Changing a nanobody against an MmpS family membrane protein

An arginine, flanked by an aspartate and a tyrosine, sat on a loop of the target, an MmpS family membrane protein from Pseudonocardiaceae. Its long side chain offered both a positive charge and a surface to pack against. The binder was a nanobody of 112 residues. Every structure here was predicted, and every statement about binding was inferred from those predictions, with nothing measured.

Target sequence: MIKKTLSATVAVAAVAGLAACSNPTGKSWAITYEVTADSTASVTEISYGQSPDRYQDKVSQHKMDGPLGLPWKQDVIVSAGKDASVTATPSGAVTLSCRILLDKTKELAKASSPAPGKPVTCKHTTDS

Starting nanobody sequence: EVQLVESGGGLVQAGGSLRLSCVASGITLGDYNLAWYRQPPGNERDWVATILGDLIFYADSVKGRFTVSRDNAKNTLYLQMNSLEPEDTATYYCWDDELDIWGQGTLVTVSS

This is the structural model for those sequences.
């Protein structure tokens, strides 16, 4: 998992160690989650993924209990190849929308609640 | 050869402050994503903070107490550590995201 500087990387090539699936070759991505509503609203919960440690082979889910006001925005780090995801549960019968942005500008995903009062989810697997 | 060299570690009392430096050679630091990690004695390495372009991200355990900055003229990344706690005791490492290279580390010991 942890990649040492140049001196250590190749030294392990001859060992038949079984590596997990992740390889820390790539980079970290600046991801922004946004959650909005069609009217003045709040959410009871937002859950979102982040993976700031490229040497850990998992995405941490951060859960925020409400009430949280909208619009809501959160910048995170997502490591190469890992999922960016956000789910928000509205407090009332409102339609939520979400977006996932790269570098604050490029829209990677967007979605709306399937019906008023239902959660919204946006998800995108980042490039490696 | 690209190298990152940390300095500024030492012994400090709880509640105190230290500023760590990471000086880069062989690259222009302002073009790279950089991070601070720390390894407490006998434990695994933990992520502390990352700078990606103009965005700075902090681990929850250090947010509000630690500040990252960069001085491009000196090719140096800084970690300002305030309100230090014994749990902050660790070897602190600078890391370059794109090159996947580490510095040698600087030890911070926070006494209670």
């Amino acid at each position: 998992m942890i990649k040492k500087t140049l001196s250590a990387t190749v030294a392990v090539a001859a060992v038949a160690g079984l590596a997990a699936c992740s390889n820390p070759t790539g980079k970290s991505w600046a991801i922004t989650y946004e959650v909005t509503a069609d009217s003045t609203a709040s959410v009871t919960e937002i859950s979102y993924g982040q993976s700031p440690d490229r040497y850990q082979d998992k995405v941490s889910q951060h859960k925020m209990d409400g009430p949280l006001g909208l619009p809501w925005k959160q910048d995170v780090i997502v490591s190469a190849g890992k999922d960016a995801s956000v789910t928000a549960t509205p407090s009332g019968a409102v339609t939520l929308s979400c977006r996932i942005l790269l570098d604050k500008t490029k829209e990677l995903a967007k979605a709306s609640s399937p019906a008023p009062g239902k959660p919204v989810t946006c998800k995108h697997t980042t490039d490696s | 050869e690209v190298q990152l060299v940390e300095s500024g570690g030492g012994l400090v009392q709880a509640g105190g402050s230290l500023r760590l430096s990471c000086v880069a050679s062989g690259i222009t630091l302002g073009d790279y994503n950089l991070a601070w990690y720390r390894q407490p004695p006998g434990n695994e390495r933990d992520w502390v903070a990352t700078i990606l372009g103009d965005l700075i991200f902090y681990a929850d355990s250090v947010k509000g107490r630690f500040t990252v900055s960069r001085d491009n003229a000196k090719n140096t990344l800084y970690l300002q550590m305030n309100s230090l706690e014994p749990e902050d005791t660790a070897t602190y490492y600078c890391w370059d995201d794109e090159l996947d290279i580490w510095g040698q580390g600087t030890l911070v010991t926070v006494s209670s």

Residues are numbered sequentially along each chain, without an antibody numbering scheme. The arginine was target R54. In the starting model, the nanobody's CDR3 loop met it through D97 and D100, while W95 lay against it and its neighbour Y55. Framework residues Y37, W47 and W102 touched the same target loop. CDR2 lay mainly on the target's strands, around A30 and D75 to I77. Each mutant was made from the baseline, the best design up to that point, and compared with it.

The first mutant combined L55D in CDR2 with D97I in CDR3, and it underperformed the starting design in silico by a wide margin. Binder L55 had rested on target K104, while D97 had formed a salt bridge with target R54 and hydrogen bonds to S28. Isoleucine could make neither side-chain interaction, and aspartate put a charge where a hydrophobic group had been. No reliable pose emerged, so either change could have been responsible.

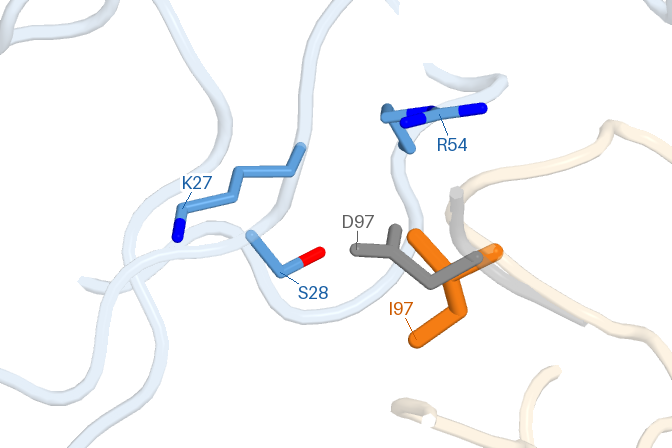
D97I laid onto the earlier pose near target K27, S28 and R54, with the old side chain gray, the new one orange and target residues blue. The close-ups each come from a single predicted structure, whose polar contacts are dashed; only those that persist from model to model count as bonds in the text.

With W95E and I101M, both in CDR3, the modelled interaction got stronger. The tryptophan had packed against target R54 and Y55 and hydrogen-bonded to the latter. Glutamate kept the hydrogen bond and packing with Y55 and added a salt bridge to R54, as the pose shifted. Binder position 101 had no steady target contact before or after. The new charge pair was the likelier explanation, although this mutant alone could not prove it. Both changes entered the baseline.

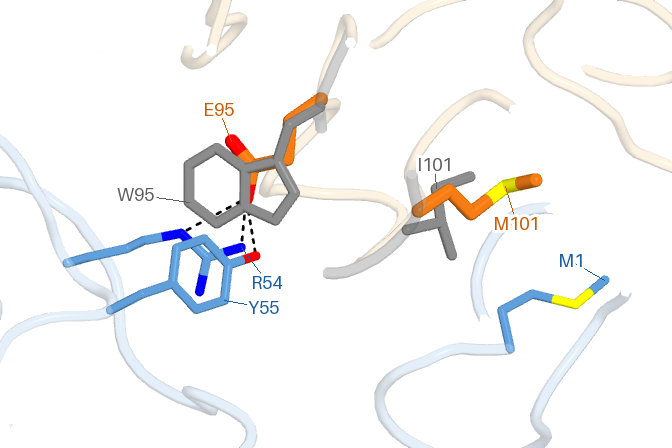
W95E and I101M with target M1, R54 and Y55, the old binder laid onto the new pose.

F57W, in CDR2, made the modelled interaction much weaker. The phenylalanine had lain across target D75, V76 and I77, but with tryptophan the complex could not be placed with confidence. The larger double ring may have been too bulky for that stretch of strand.

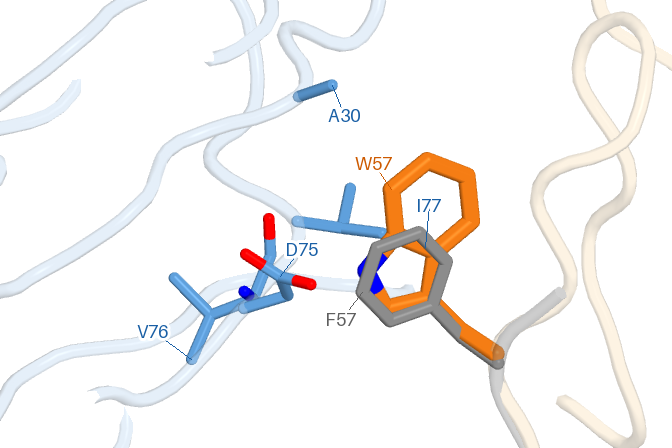
F57W laid onto the earlier pose beside target D75, V76 and I77.

F57I underperformed in silico. Of the target residues that phenylalanine had covered, isoleucine reached only I77. In the shifted pose, binder L52 picked up target W29, while binder L55 lost target K104. Being hydrophobic was apparently not enough at position 57, where a short, branched side chain left part of the strand uncovered.

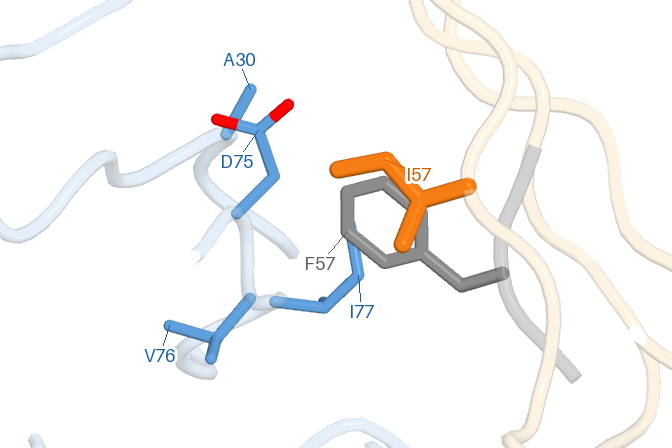
F57I with target A30, D75, V76 and I77.

E95W restored the original tryptophan while keeping M101, and the modelled interaction became far weaker. Tryptophan still packed on target Y55, but the hydrogen bond to that tyrosine and the salt bridge to target R54 were gone. This reversal isolated position 95 and supported the idea that the acid had driven the earlier gain.

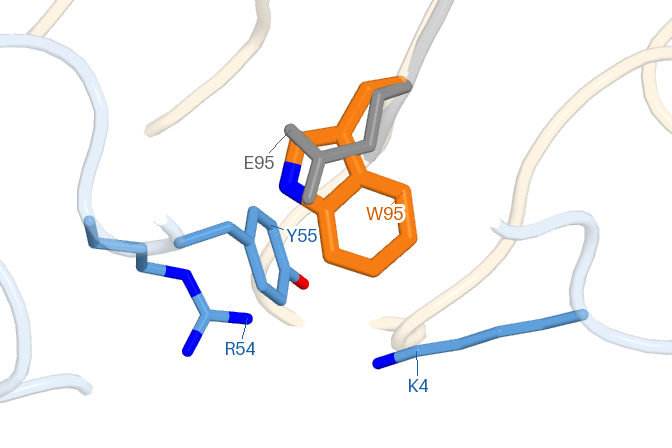
E95W with target K4, R54 and Y55, the old binder laid onto the new pose.

Pairing N33F in CDR1 with L55Q gave a mutant that badly underperformed in silico. Binder N33 had only grazed target S28, and binder L55 had packed on target D75 and K104. The prediction settled on no dependable pose. Crowding by the new ring and the loss of a nonpolar side chain were both plausible causes, and they could not be separated.

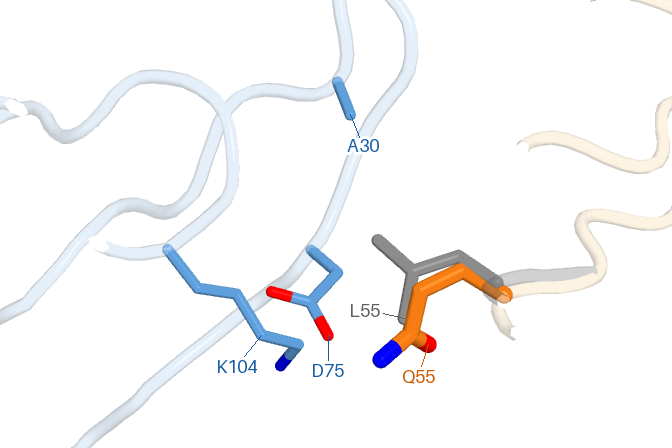
L55Q laid onto the earlier pose near target A30, D75 and K104.

The modelled interaction weakened with L52H in CDR2. Leucine had packed on target S28 and A30, whereas histidine packed on A30 and I77. As the binder moved, its N33 gained a hydrogen bond to the backbone of target S28, and its T50 lost contact with I77. A flat, polar ring probably suited this largely nonpolar patch less well than leucine did.

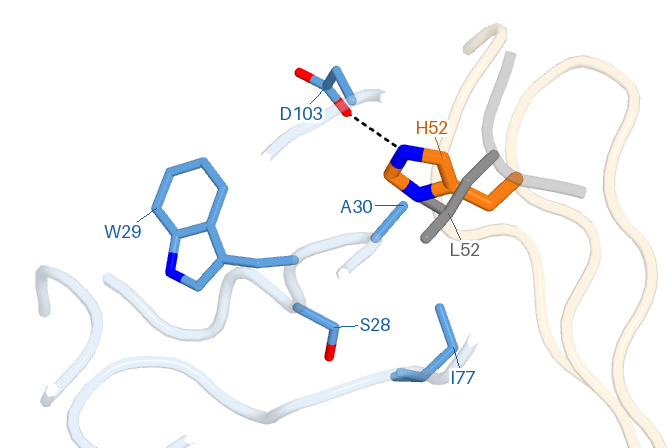
L52H with target S28, W29, A30 and I77.

N33K together with L55I left the modelled interaction much weaker. Lysine turned a glancing contact with target S28 into packing and a hydrogen bond, and isoleucine kept target D75 while trading K104 for A30. Binder Y37 also regained a hydrogen bond to target D53. These contacts did not explain the drop, a reminder that added hydrogen bonds need not improve a design.

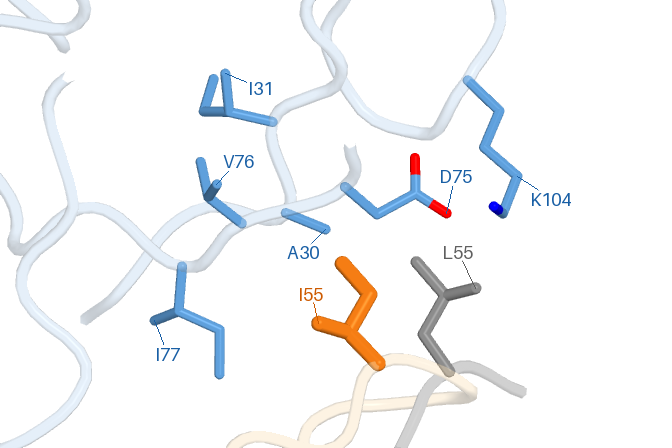
L55I with target A30, D75 and K104.

F57M outperformed the baseline in silico. Methionine gave up target D75, kept V76 and I77, and reached across to Q50 and P52. The pose adjusted so that binder T50 hydrogen-bonded to the backbone of target P52, binder Y37 bonded to D53, and binder L52 packed on W29, though binder L55 left K104. A flexible, unbranched side chain seemed able to span strand and loop in a way the rings and isoleucine had not. M57 was carried forward.

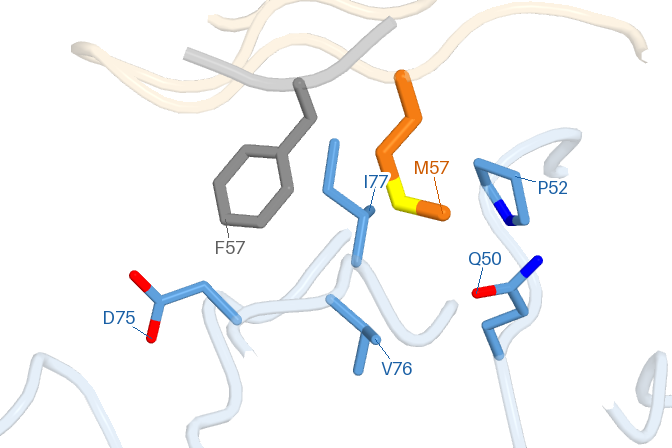
F57M with target Q50, P52, D75, V76 and I77.

With L52Y, the modelled interaction got weaker. Tyrosine retained the leucine's contacts with target S28, W29, A30 and I77, and extended to N23 with a hydrogen bond. Binder N33 gained a bond to the backbone of S28, but the backbone of binder D97 lost its bond to target R54. Accommodating the ring may have disturbed the fit elsewhere.

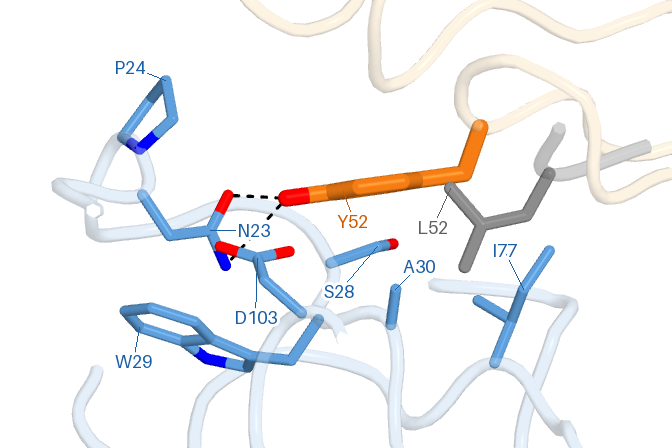
L52Y with target N23, S28, W29, A30 and I77.

A mutant carrying M57L and, in CDR3, D100V underperformed in silico. Leucine held target V76 and I77 but fell short of Q50 and P52, and the hydrogen bonds from binder Y37 and T50 that had arrived with methionine disappeared. Valine exchanged the aspartate's salt bridge with target R54 for packing on P24 and Y55. Either loss could have mattered.

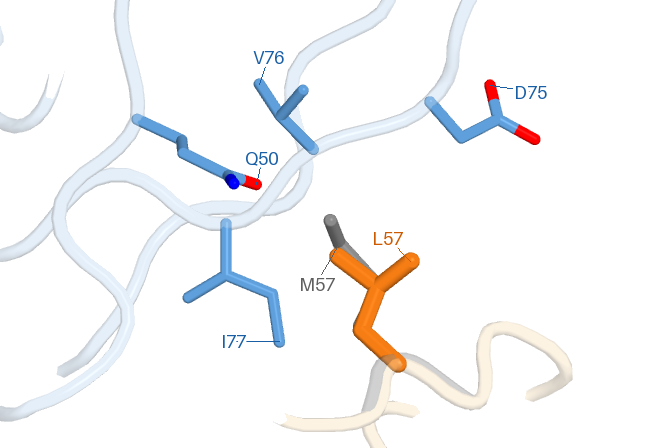
M57L with target Q50, V76 and I77, the old binder laid onto the new pose.

When N33W was combined with E95W, the modelled interaction weakened sharply. Binder N33 had brushed target G26, K27 and S28, while E95 had engaged R54 and Y55. The mutant had no trustworthy pose. Since E95W had already been very costly alone, this result said little about tryptophan at position 33.

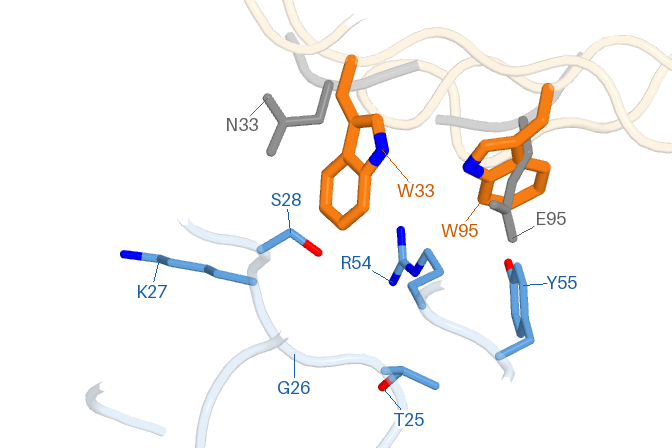
N33W and E95W near target G26, K27, S28, R54 and Y55.

N33S with D97W outperformed the baseline in silico. Serine, like asparagine, made only faint contact with target S28. Tryptophan gave up the hydrogen bonds that D97 had made to target S28 and R54 and packed on G26 and R54. In the new pose, binder Y32 in CDR1 settled against target G26 and K27. Glycine leaves its backbone exposed, so a broad ring may have fitted well there, perhaps helped by the smaller serine. Neither change was tested alone, and both joined the baseline.

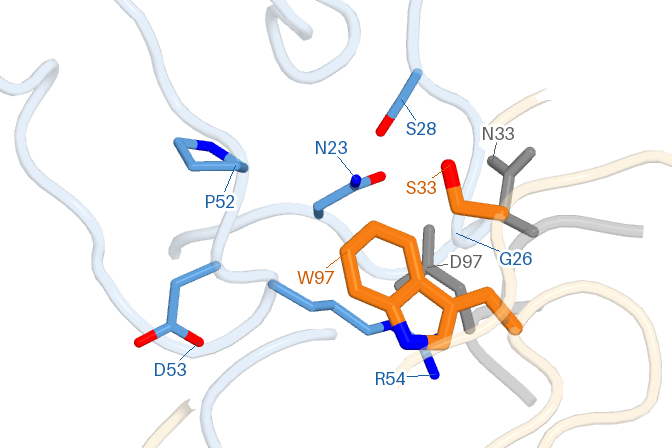
D97W and N33S with target G26, S28 and R54, the old binder laid onto the new pose.

W97Y plus D100E made the modelled interaction weaker. Tyrosine still packed on target G26 and R54, adding K27 and a hydrogen bond to the G26 backbone. Glutamate, despite keeping the charge, lost the salt bridge and merely skimmed R54. Binder Y32 also left G26, and binder Y37 lost a hydrogen bond to the R54 backbone. Two conservative changes had moved the pose, and the cost could not be assigned to either.

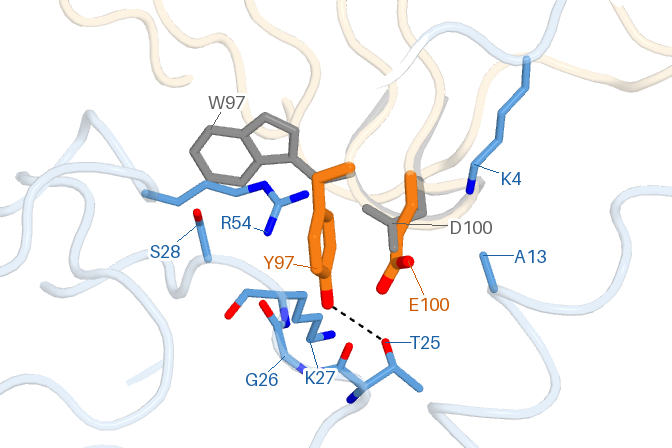
W97Y and D100E with target G26, K27 and R54, the old binder laid onto the new pose.

E95D left the modelled interaction about as strong as before. The shorter acid preserved the salt bridge to target R54 and both the hydrogen bond and packing with Y55. Binder D100 lost its own salt bridge, while S33 gained a hydrogen bond to target S28 and W97 reached S28 and P52. Charge seemed to matter more than length at position 95. The baseline kept E95.

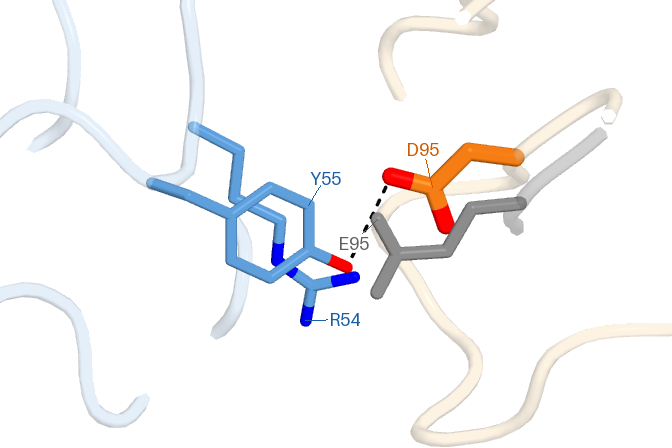
E95D with target R54 and Y55.

S33Y underperformed in silico. Where serine had hardly met target S28, tyrosine packed on both S28 and R54. However, binder Y32 lost target G26, Y37 lost its bond to the R54 backbone, and D100 lost its salt bridge. The ring probably displaced better interactions, consistent with the poor showing of the other mutants that had a large residue at position 33.

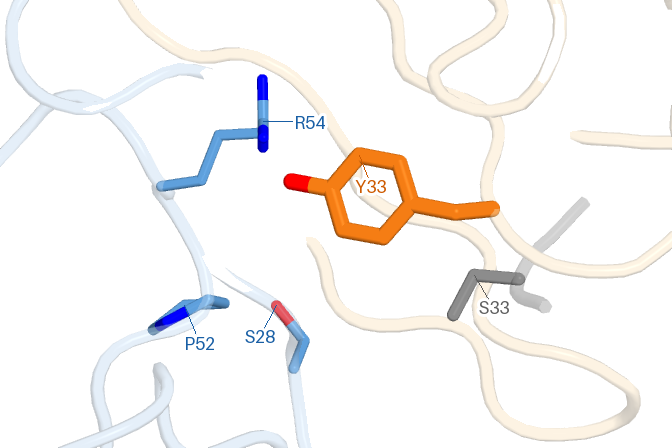
S33Y with target S28, P52 and R54.

The modelled interaction was weaker with L52H and W97V together. Histidine kept target W29, A30 and I77 and hydrogen-bonded to S28, and valine still touched G26 and R54. Yet binder Y32 came away from target G26 and K27, and Y37 lost its bond to the R54 backbone. L52H had already been unfavorable alone, so the valine's share was uncertain.

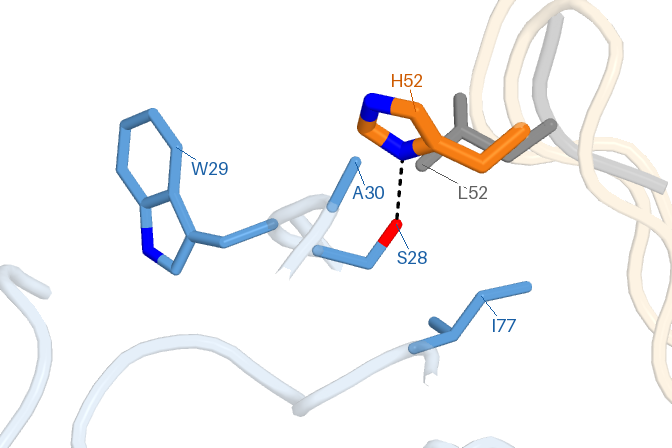
L52H with target S28, W29, A30 and I77.

L55M underperformed in silico. Methionine packed on the same target residues as leucine, namely A30, D75, V76 and I77, although binder Y32 lost G26 and K27. The local contacts offered no clear explanation. The side chain that had helped at binder position 57 did not help at this nearby position.

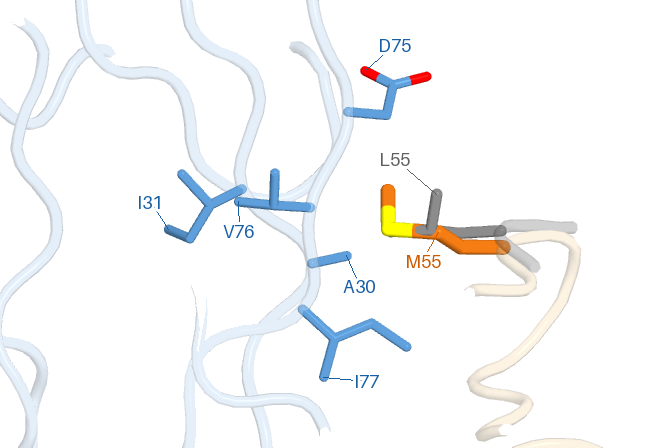
L55M with target A30, D75, V76 and I77.

Combining M57F with W97G weakened the modelled interaction greatly. Phenylalanine packed on target P52, V76 and I77 but missed Q50. Glycine, with no side chain to replace the tryptophan's, only brushed target K27 and R54, and binder Y32 again lost G26 and K27. Both changes undid features of earlier gains, and both may have contributed.

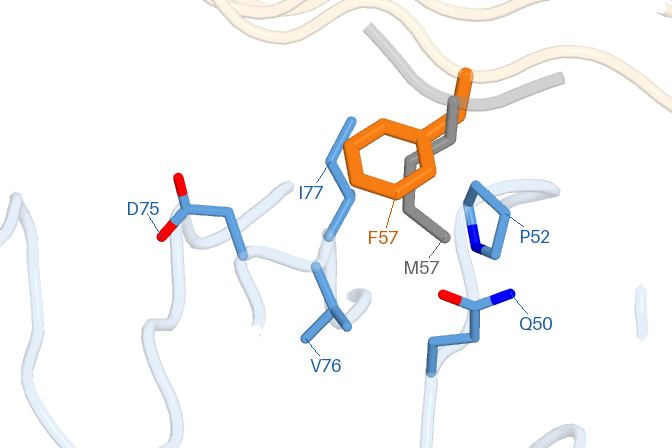
M57F with target Q50, P52, V76 and I77.

The best design overall was therefore the baseline carrying N33S, F57M, W95E, D97W and I101M. It far outperformed the starting nanobody in silico, and its interface was predicted with confidence.

Final nanobody sequence: EVQLVESGGGLVQAGGSLRLSCVASGITLGDYSLAWYRQPPGNERDWVATILGDLIMYADSVKGRFTVSRDNAKNTLYLQMNSLEPEDTATYYCEDWELDMWGQGTLVTVSS

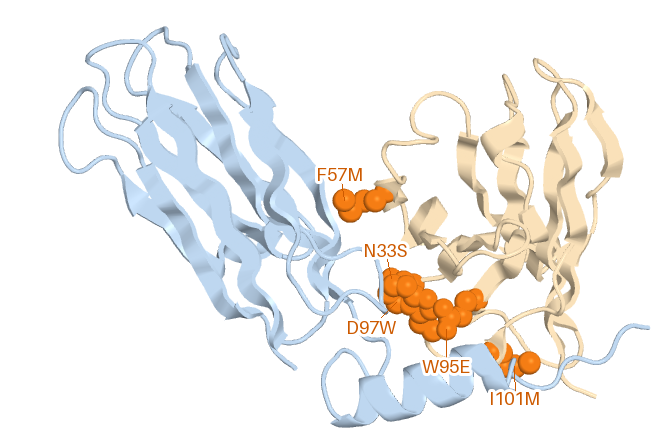
The whole final complex, with the target pale blue, the binder pale orange and the side chains that differ from the start as orange spheres.

For this target, the predictions favored a binder that surrounded the loop from P52 to Y55. The clearest preference was for an acid at binder position 95, glutamate or aspartate, paired with target R54 and hydrogen-bonded to Y55. Binder D100 supplied a further salt bridge, though its separate value was not established. Framework Y37, W47 and W102, along with T50 in CDR2, also held this loop but were never varied. Tryptophan at 97, accompanied by serine at 33, packed on target G26 and R54 in a pose that brought binder Y32 against G26 and K27.

On the strands, the predictions favored nonpolar side chains of particular shapes: leucine at binder positions 52 and 55 over target A30 and I77, and a flexible methionine at 57 reaching from V76 and I77 to Q50 and P52. They argued against tryptophan at 95, bulk at 33, rings at 52, and either tryptophan or short branched side chains at 57. No mutant that replaced binder L55 or W97 did better, although most of those carried a second change. Above all, they gave little reward for new local contacts that came at the expense of the fit elsewhere.